Q: The target is 5-carboxymethyl-2-hydroxymuconate isomerase from unclassified Armatimonadota, and the site mixes charged, polar and hydrophobic side chains. How can a 92-residue minibinder repay the cost of stripping water from such a surface?

Target: MPHIILETTSDVVENQDIVDILEVLVAKLSSFESISPASIKAYHSLRHTWQIGEGGPHGFIHCEVAILSGRPEKLVQTITDGMYQALIQAFERSHQSGEAGITLELRQMEKATYRK

Starting binder: DDDDDDDDYYWFYQYIQYVNRTINKKKEAIEDYESGIVQDERARKKLRRARRIFRFLYNFLKEKKNDSEEAKRAIAELEELLDILDRLLAQQ

In silico complex, binder last:
Amino acid sequence: MPHIILETTSDVVENQDIVDILEVLVAKLSSFESISPASIKAYHSLRHTWQIGEGGPHGFIHCEVAILSGRPEKLVQTITDGMYQALIQAFERSHQSGEAGITLELRQMEKATYRK
Amino acid sequence: DDDDDDDDYYWFYQYIQYVNRTINKKKEAIEDYESGIVQDERARKKLRRARRIFRFLYNFLKEKKNDSEEAKRAIAELEELLDILDRLLAQQ
Repeated sequence: MPHIILETTSDVVENQDIVDILEVLVAKLSSFESISPASIKAYHSLRHTWQIGEGGPHGFIHCEVAILSGRPEKLVQTITDGMYQALIQAFERSHQSGEAGITLELRQMEKATYRK
Repeated sequence: DDDDDDDDYYWFYQYIQYVNRTINKKKEAIEDYESGIVQDERARKKLRRARRIFRFLYNFLKEKKNDSEEAKRAIAELEELLDILDRLLAQQ
């Protein structure tokens, strides 16, 4: 049910560690109350062709975390912040060098239109 | 307010089962490496993966301060395995 969708450009140095990174991101998301480890699906998409706007880093790392809506806003912010910190730590080399932009978005799925 | 306590108990039990499954999945790679049969860089990478996830799980369980026997056993096992992994990975 929850999804972790990790997207990286092919120039990201941590791409060789993606299996480890996904495992840690699943463990981090599971650490928040009301999220069952068994329900999490995580996957990685590698981008071979991309373009960055002028003045930006050469590559990017973007993570979308999709969870069902209905949690208090403070908890949603806590999950978002915790997942972003875990993402930055997992991509520490890229973060330190600034060669890839690191972003995360938490998306809340509508209960009325979600089926499993 | 009492609903949060019930959810915490059930959720935490599921998390401990997840921790135990993770330990069991990684133990074979540690045992194989300790035996000396295969100690190449691929095997060492498996040890580093195990250490990374075990450190996360250990720190999380310690911060939760749950007094259940299941949590205490998982923390103790993670601590022992982390000591082994630190020793094995310090050898070159």

A: Each trial probes that with one binder mutation, judged against the best design so far. All structures and outcomes here come from computation, not measurement.

Q: Is my colleague right that lysine in place of Tyr15 weakens binding?

A: Yes, predicted binding is weaker. Neither version has a reliable pose, so contacts cannot say why.

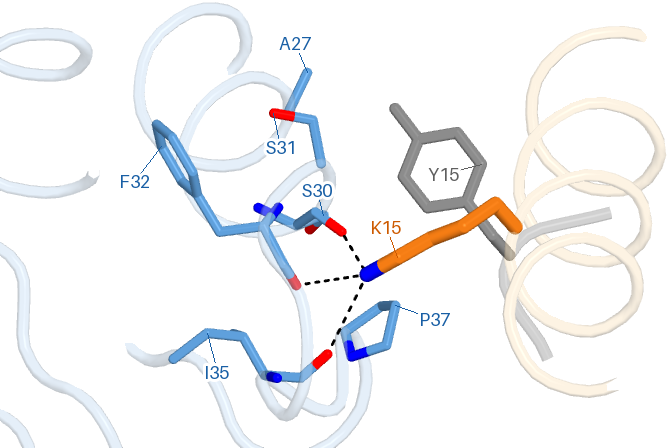
Lysine (orange) in place of Tyr15 (gray), with target residues including Ser30, Ser31 and Pro37 in blue. Each close-up shows one of several predicted models, with close polar atoms joined by dashes; a bond that most other predictions lack is treated as absent in the text.

Q: Does asparagine in place of Ile53 damage the interface?

A: Yes, binding is expected to suffer. Asparagine generally suits helices poorly, which may matter in helix 2, but the docking is uncertain.

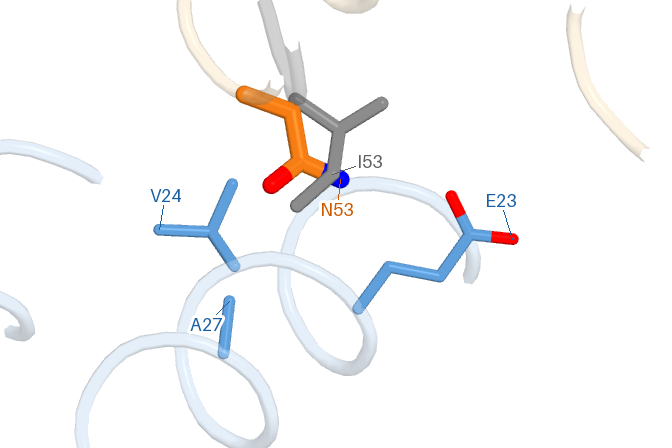
Asparagine in place of Ile53, with target Glu23, Val24 and Ala27.

Q: Rate methionine in place of Thr22: helps, hurts or neutral?

A: Neutral, by prediction. This helix 1 mutation leaves the pose unresolved.

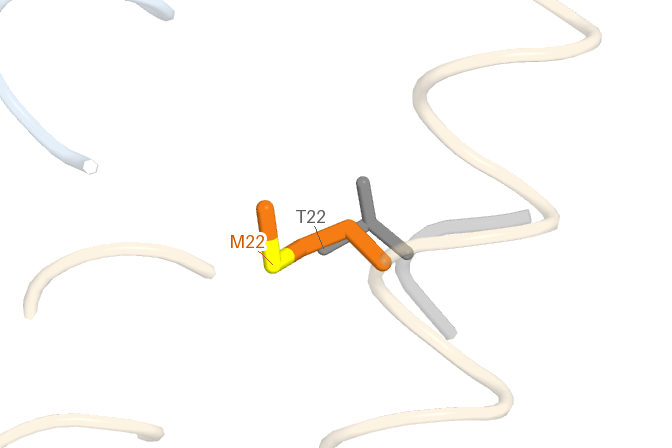
Methionine in place of Thr22, with no target residue nearby.

Q: Does asparagine in place of Lys26 improve affinity?

A: No, computed affinity drops. Helix 1 loses a positive charge, though there are no trustworthy contacts to interpret.

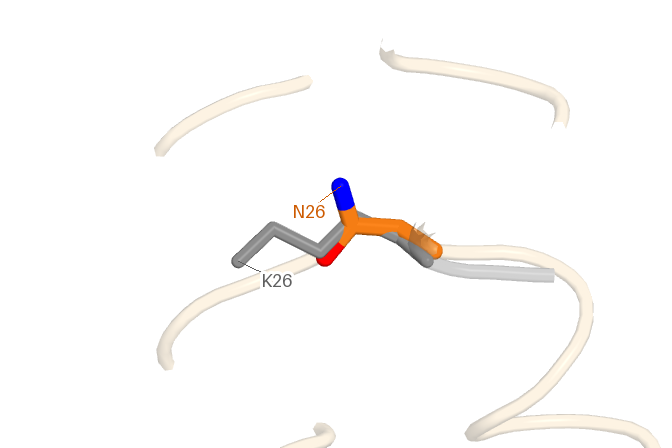
Asparagine in place of Lys26, old binder overlaid on the new pose, with no target residue nearby.

Q: Is it true that serine in place of Asp8 binds more poorly?

A: No, modelled binding is comparable. Removing this helix 1 charge does not settle the docking.

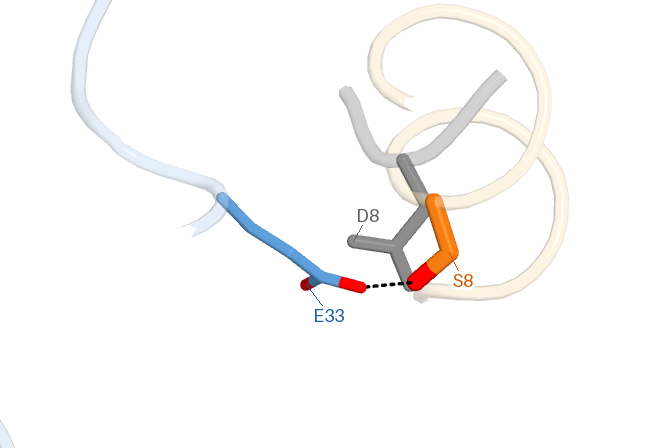
Serine in place of Asp8, with target Glu33.

Q: Would histidine in place of Phe56 harm the interface?

A: Yes, predicted binding suffers. Losing hydrophobic surface on helix 2 may be the cause, but no dependable pose supports that.

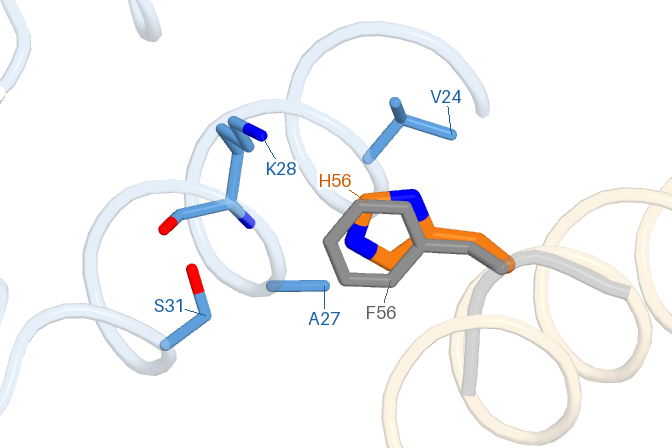
Histidine in place of Phe56, with target Val24, Ala27 and Lys28.

Q: How does tyrosine in place of Arg49 rate?

A: It helps greatly in the prediction and is carried forward. The binder now has a defined pose. From helix 2, tyrosine lies against target Asp17, Asp20, Ile21 and Val24 and hydrogen-bonds to the target backbone at Ala90. A rigid ring with a polar tip plausibly anchors this mixed patch better than flexible arginine, despite the nearby acids.

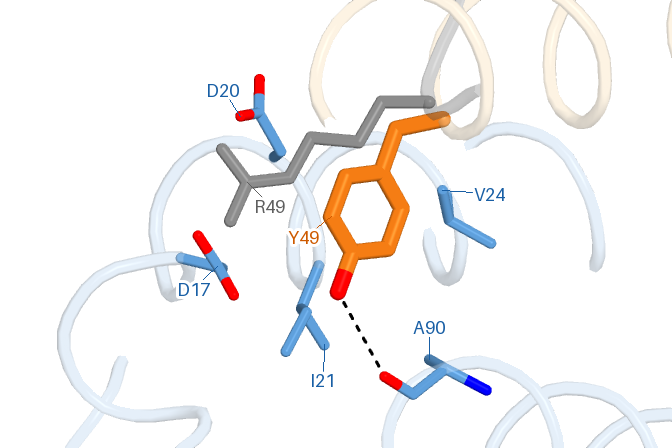
Tyrosine in place of Arg49, old binder overlaid on the new pose, with target Asp17, Asp20, Ile21, Val24 and Ala90.

Q: Does arginine in place of Lys45 raise affinity?

A: Yes, predicted affinity improves, and the mutation stays. One turn from binder Tyr49, arginine keeps lysine's salt bridge to target Asp17, adds a hydrogen bond to target Gln16 and rests against both. Its broad guanidinium group probably lets it engage the pair. Meanwhile, binder Asp1 loses its salt bridge to target Lys116.

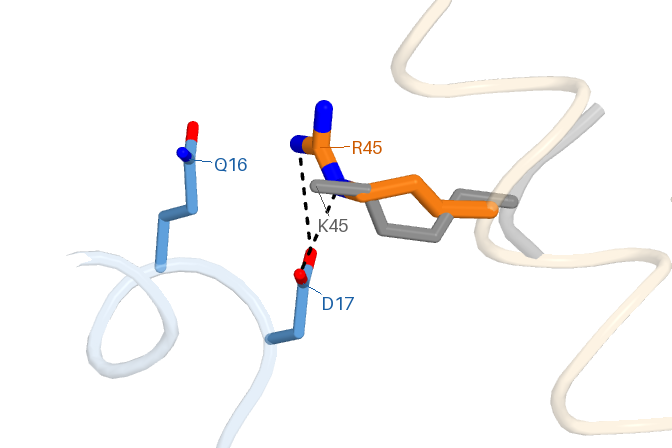
Arginine in place of Lys45, with target Gln16 and Asp17.

Q: Is binding poorer with leucine in place of Asp2?

A: No, computed binding is comparable. This loop position gives up contact with target Leu68, apparently a dispensable one, and binder Arg45 comes near the like-charged target Arg93.

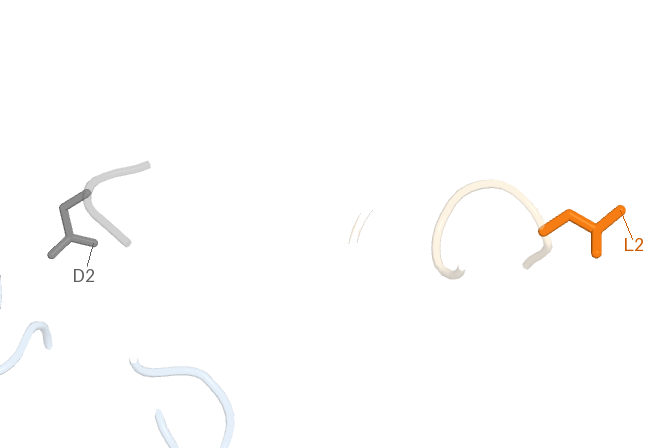
Leucine in place of Asp2, old binder overlaid on the new pose, with no target residue nearby.

Q: On the best design so far, does lysine in place of Tyr15 damage the interface?

A: No, binding is expected to hold. Tyrosine touches target Ser30 and Pro37; lysine keeps the latter contact and hydrogen-bonds to the target backbone at Ser30, Phe32 and Ile35. Binder Trp11 and Tyr18 gain contacts while Arg45 and Tyr49 lose some, so the changes may cancel.

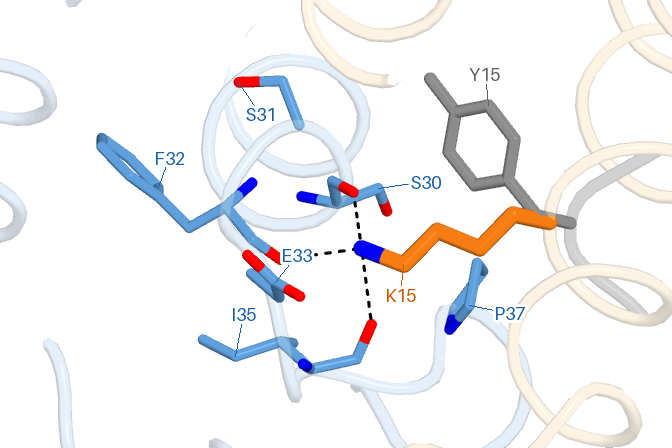
Lysine in place of Tyr15, with target Ser30, Phe32, Ile35 and Pro37.

Q: Phenylalanine in place of Leu57: helps, hurts or neutral?

A: Neutral, as modelled. Leucine on helix 2 only grazes target Ala27, whereas phenylalanine settles against it, as does binder Tyr18. The extra contact brings no evident benefit.

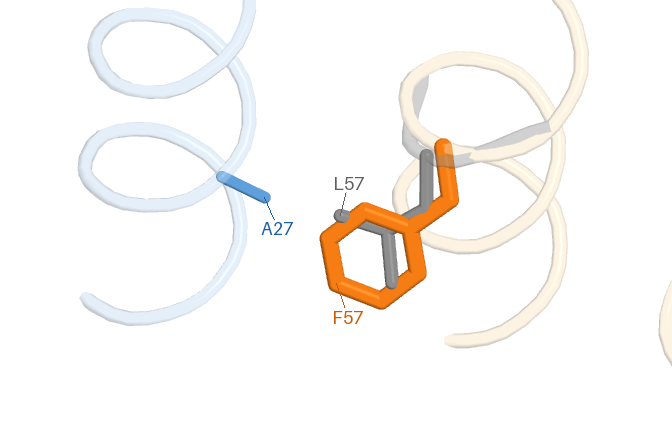
Phenylalanine in place of Leu57, with target Ala27.

Q: Does isoleucine in place of Lys26 strengthen binding?

A: No, predicted affinity drops. Lysine forms salt bridges with target Asp20 and Glu23, while isoleucine finds no lasting partner. Asparagine also fares worse here, suggesting that the charge matters.

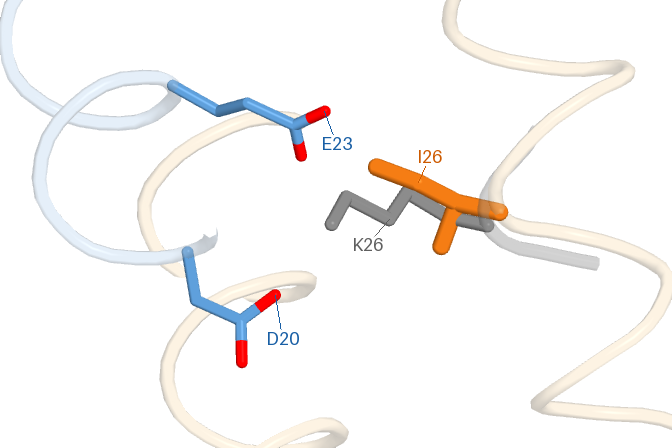
Isoleucine in place of Lys26, with target Asp20 and Glu23.

Q: Is my colleague right that arginine in place of Lys25 weakens binding?

A: No, expected binding is similar. Either helix 1 residue pairs with target Glu23, so the two charges seem interchangeable.

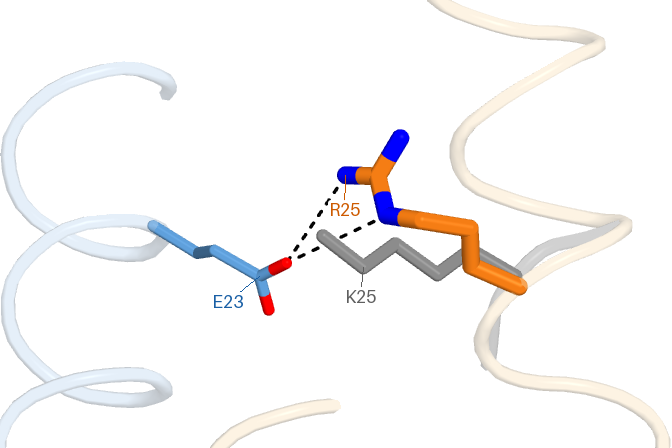
Arginine in place of Lys25, with target Glu23.

Q: Does arginine in place of Lys46 harm the interface?

A: No, modelled binding holds. The salt bridge from helix 2 to target Asp20 persists but, unlike at position 45, arginine adds no partner.

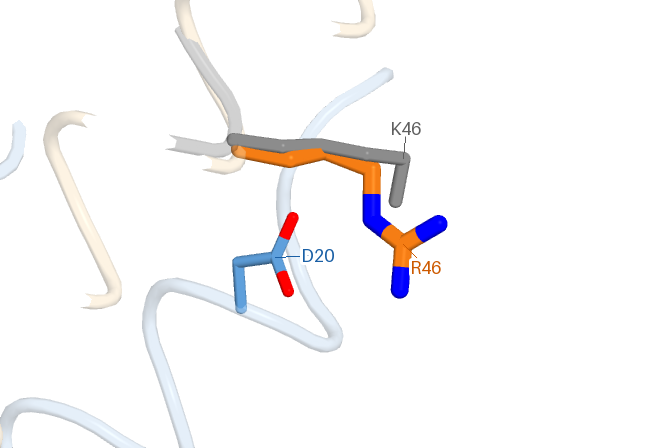
Arginine in place of Lys46, with target Asp20.

Q: How would you rate leucine in place of Arg52?

A: It helps predicted binding and is kept. Leucine on helix 2 retains arginine's contacts with target Val24 and Gln89, minus the hydrogen bond to Gln89. A nonpolar side chain is probably cheaper to bury beside valine. Shifts elsewhere may contribute: binder Tyr15 gains a hydrogen bond to target Ser31, and binder Tyr18 meets target Ala27 and Ser30, though binder Phe56 leaves that alanine.

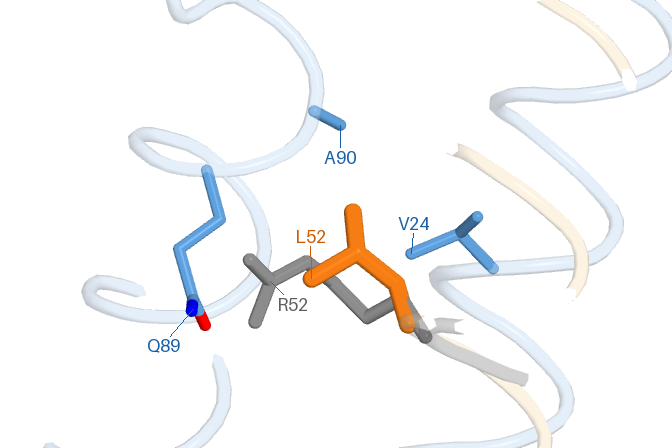
Leucine in place of Arg52, with target Val24, Gln89 and Ala90.

Q: With Leu52 present, does lysine in place of Tyr15 improve affinity?

A: No, computed affinity is steady. Tyrosine's packing at target Ser30 and Ser31 and its hydrogen bond to the latter give way to backbone hydrogen bonds at target Ser30, Phe32 and Ile35, plus contact with Glu33 and Pro37. Binder Phe60 loses touch with target Phe32. It looks like an even trade.

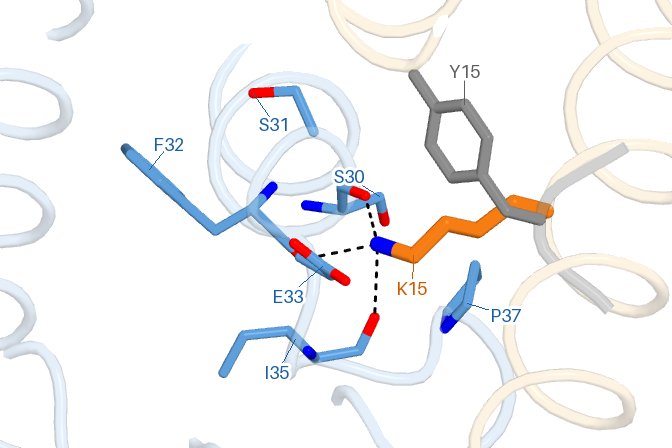
Lysine in place of Tyr15, with target Ser30, Phe32, Glu33 and Ile35.

Q: Is it true that histidine in place of Phe60 binds less well?

A: No, predicted binding is comparable. Both rings on helix 2 touch target Ser31. Histidine adds a hydrogen bond to its backbone but loses target Phe32, and contacts elsewhere shift both ways, perhaps balancing out.

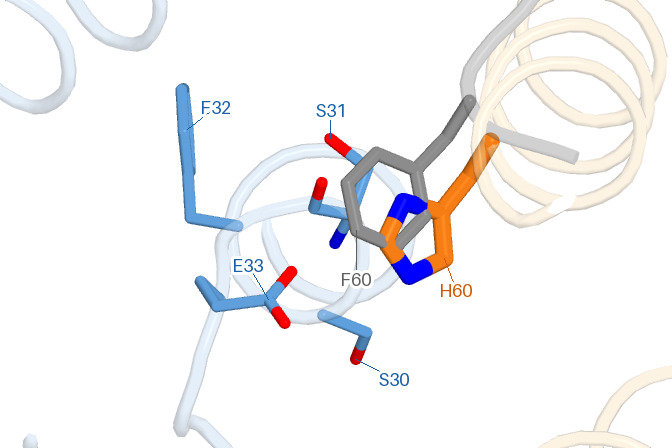
Histidine in place of Phe60, with target Ser31 and Phe32.

Q: Which design is best overall?

A: The one carrying Arg45, Tyr49 and Leu52. It is predicted to bind far better than the start, with a confidently modelled interface.

Its sequence: DDDDDDDDYYWFYQYIQYVNRTINKKKEAIEDYESGIVQDERARRKLRYARLIFRFLYNFLKEKKNDSEEAKRAIAELEELLDILDRLLAQQ

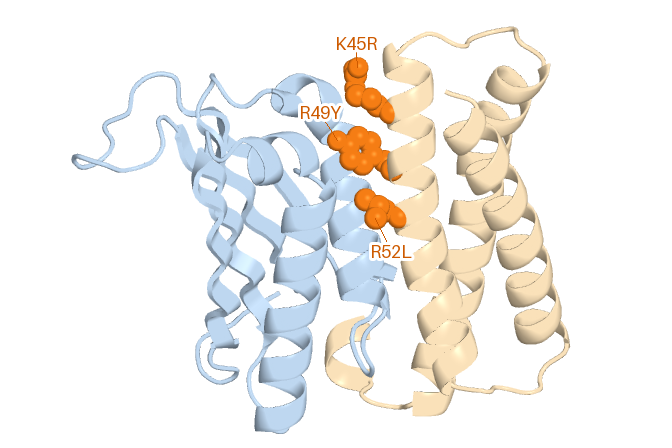
The final complex, target pale blue and binder pale orange, with the mutated side chains as orange spheres.

Q: What does this target want from a binder?

A: The predictions favor a hydrophobic strip on helix 2, edged with positive charge. Tyrosine at 49 brings the largest gain, covering target Ile21 and Val24 while bonding to backbone. Leucine suits 52, and binder Ile53, Phe56 and Phe60 continue the strip. At the edge, arginine at 45 engages target Gln16 and Asp17, lysine at 26 pairs with target Glu23, and either lysine or arginine serves at 25 and 46. Binder Trp11, Gln14 and Tyr18 add hydrogen bonds and Lys64 a salt bridge, though no trial tests them.

The predictions disfavor removing the charge at 26 and, on evidence from uncertain poses, polar replacements at 53 and 56. Extra hydrogen bonds at 15 or 60 bring no predicted gain when other contacts are lost in exchange.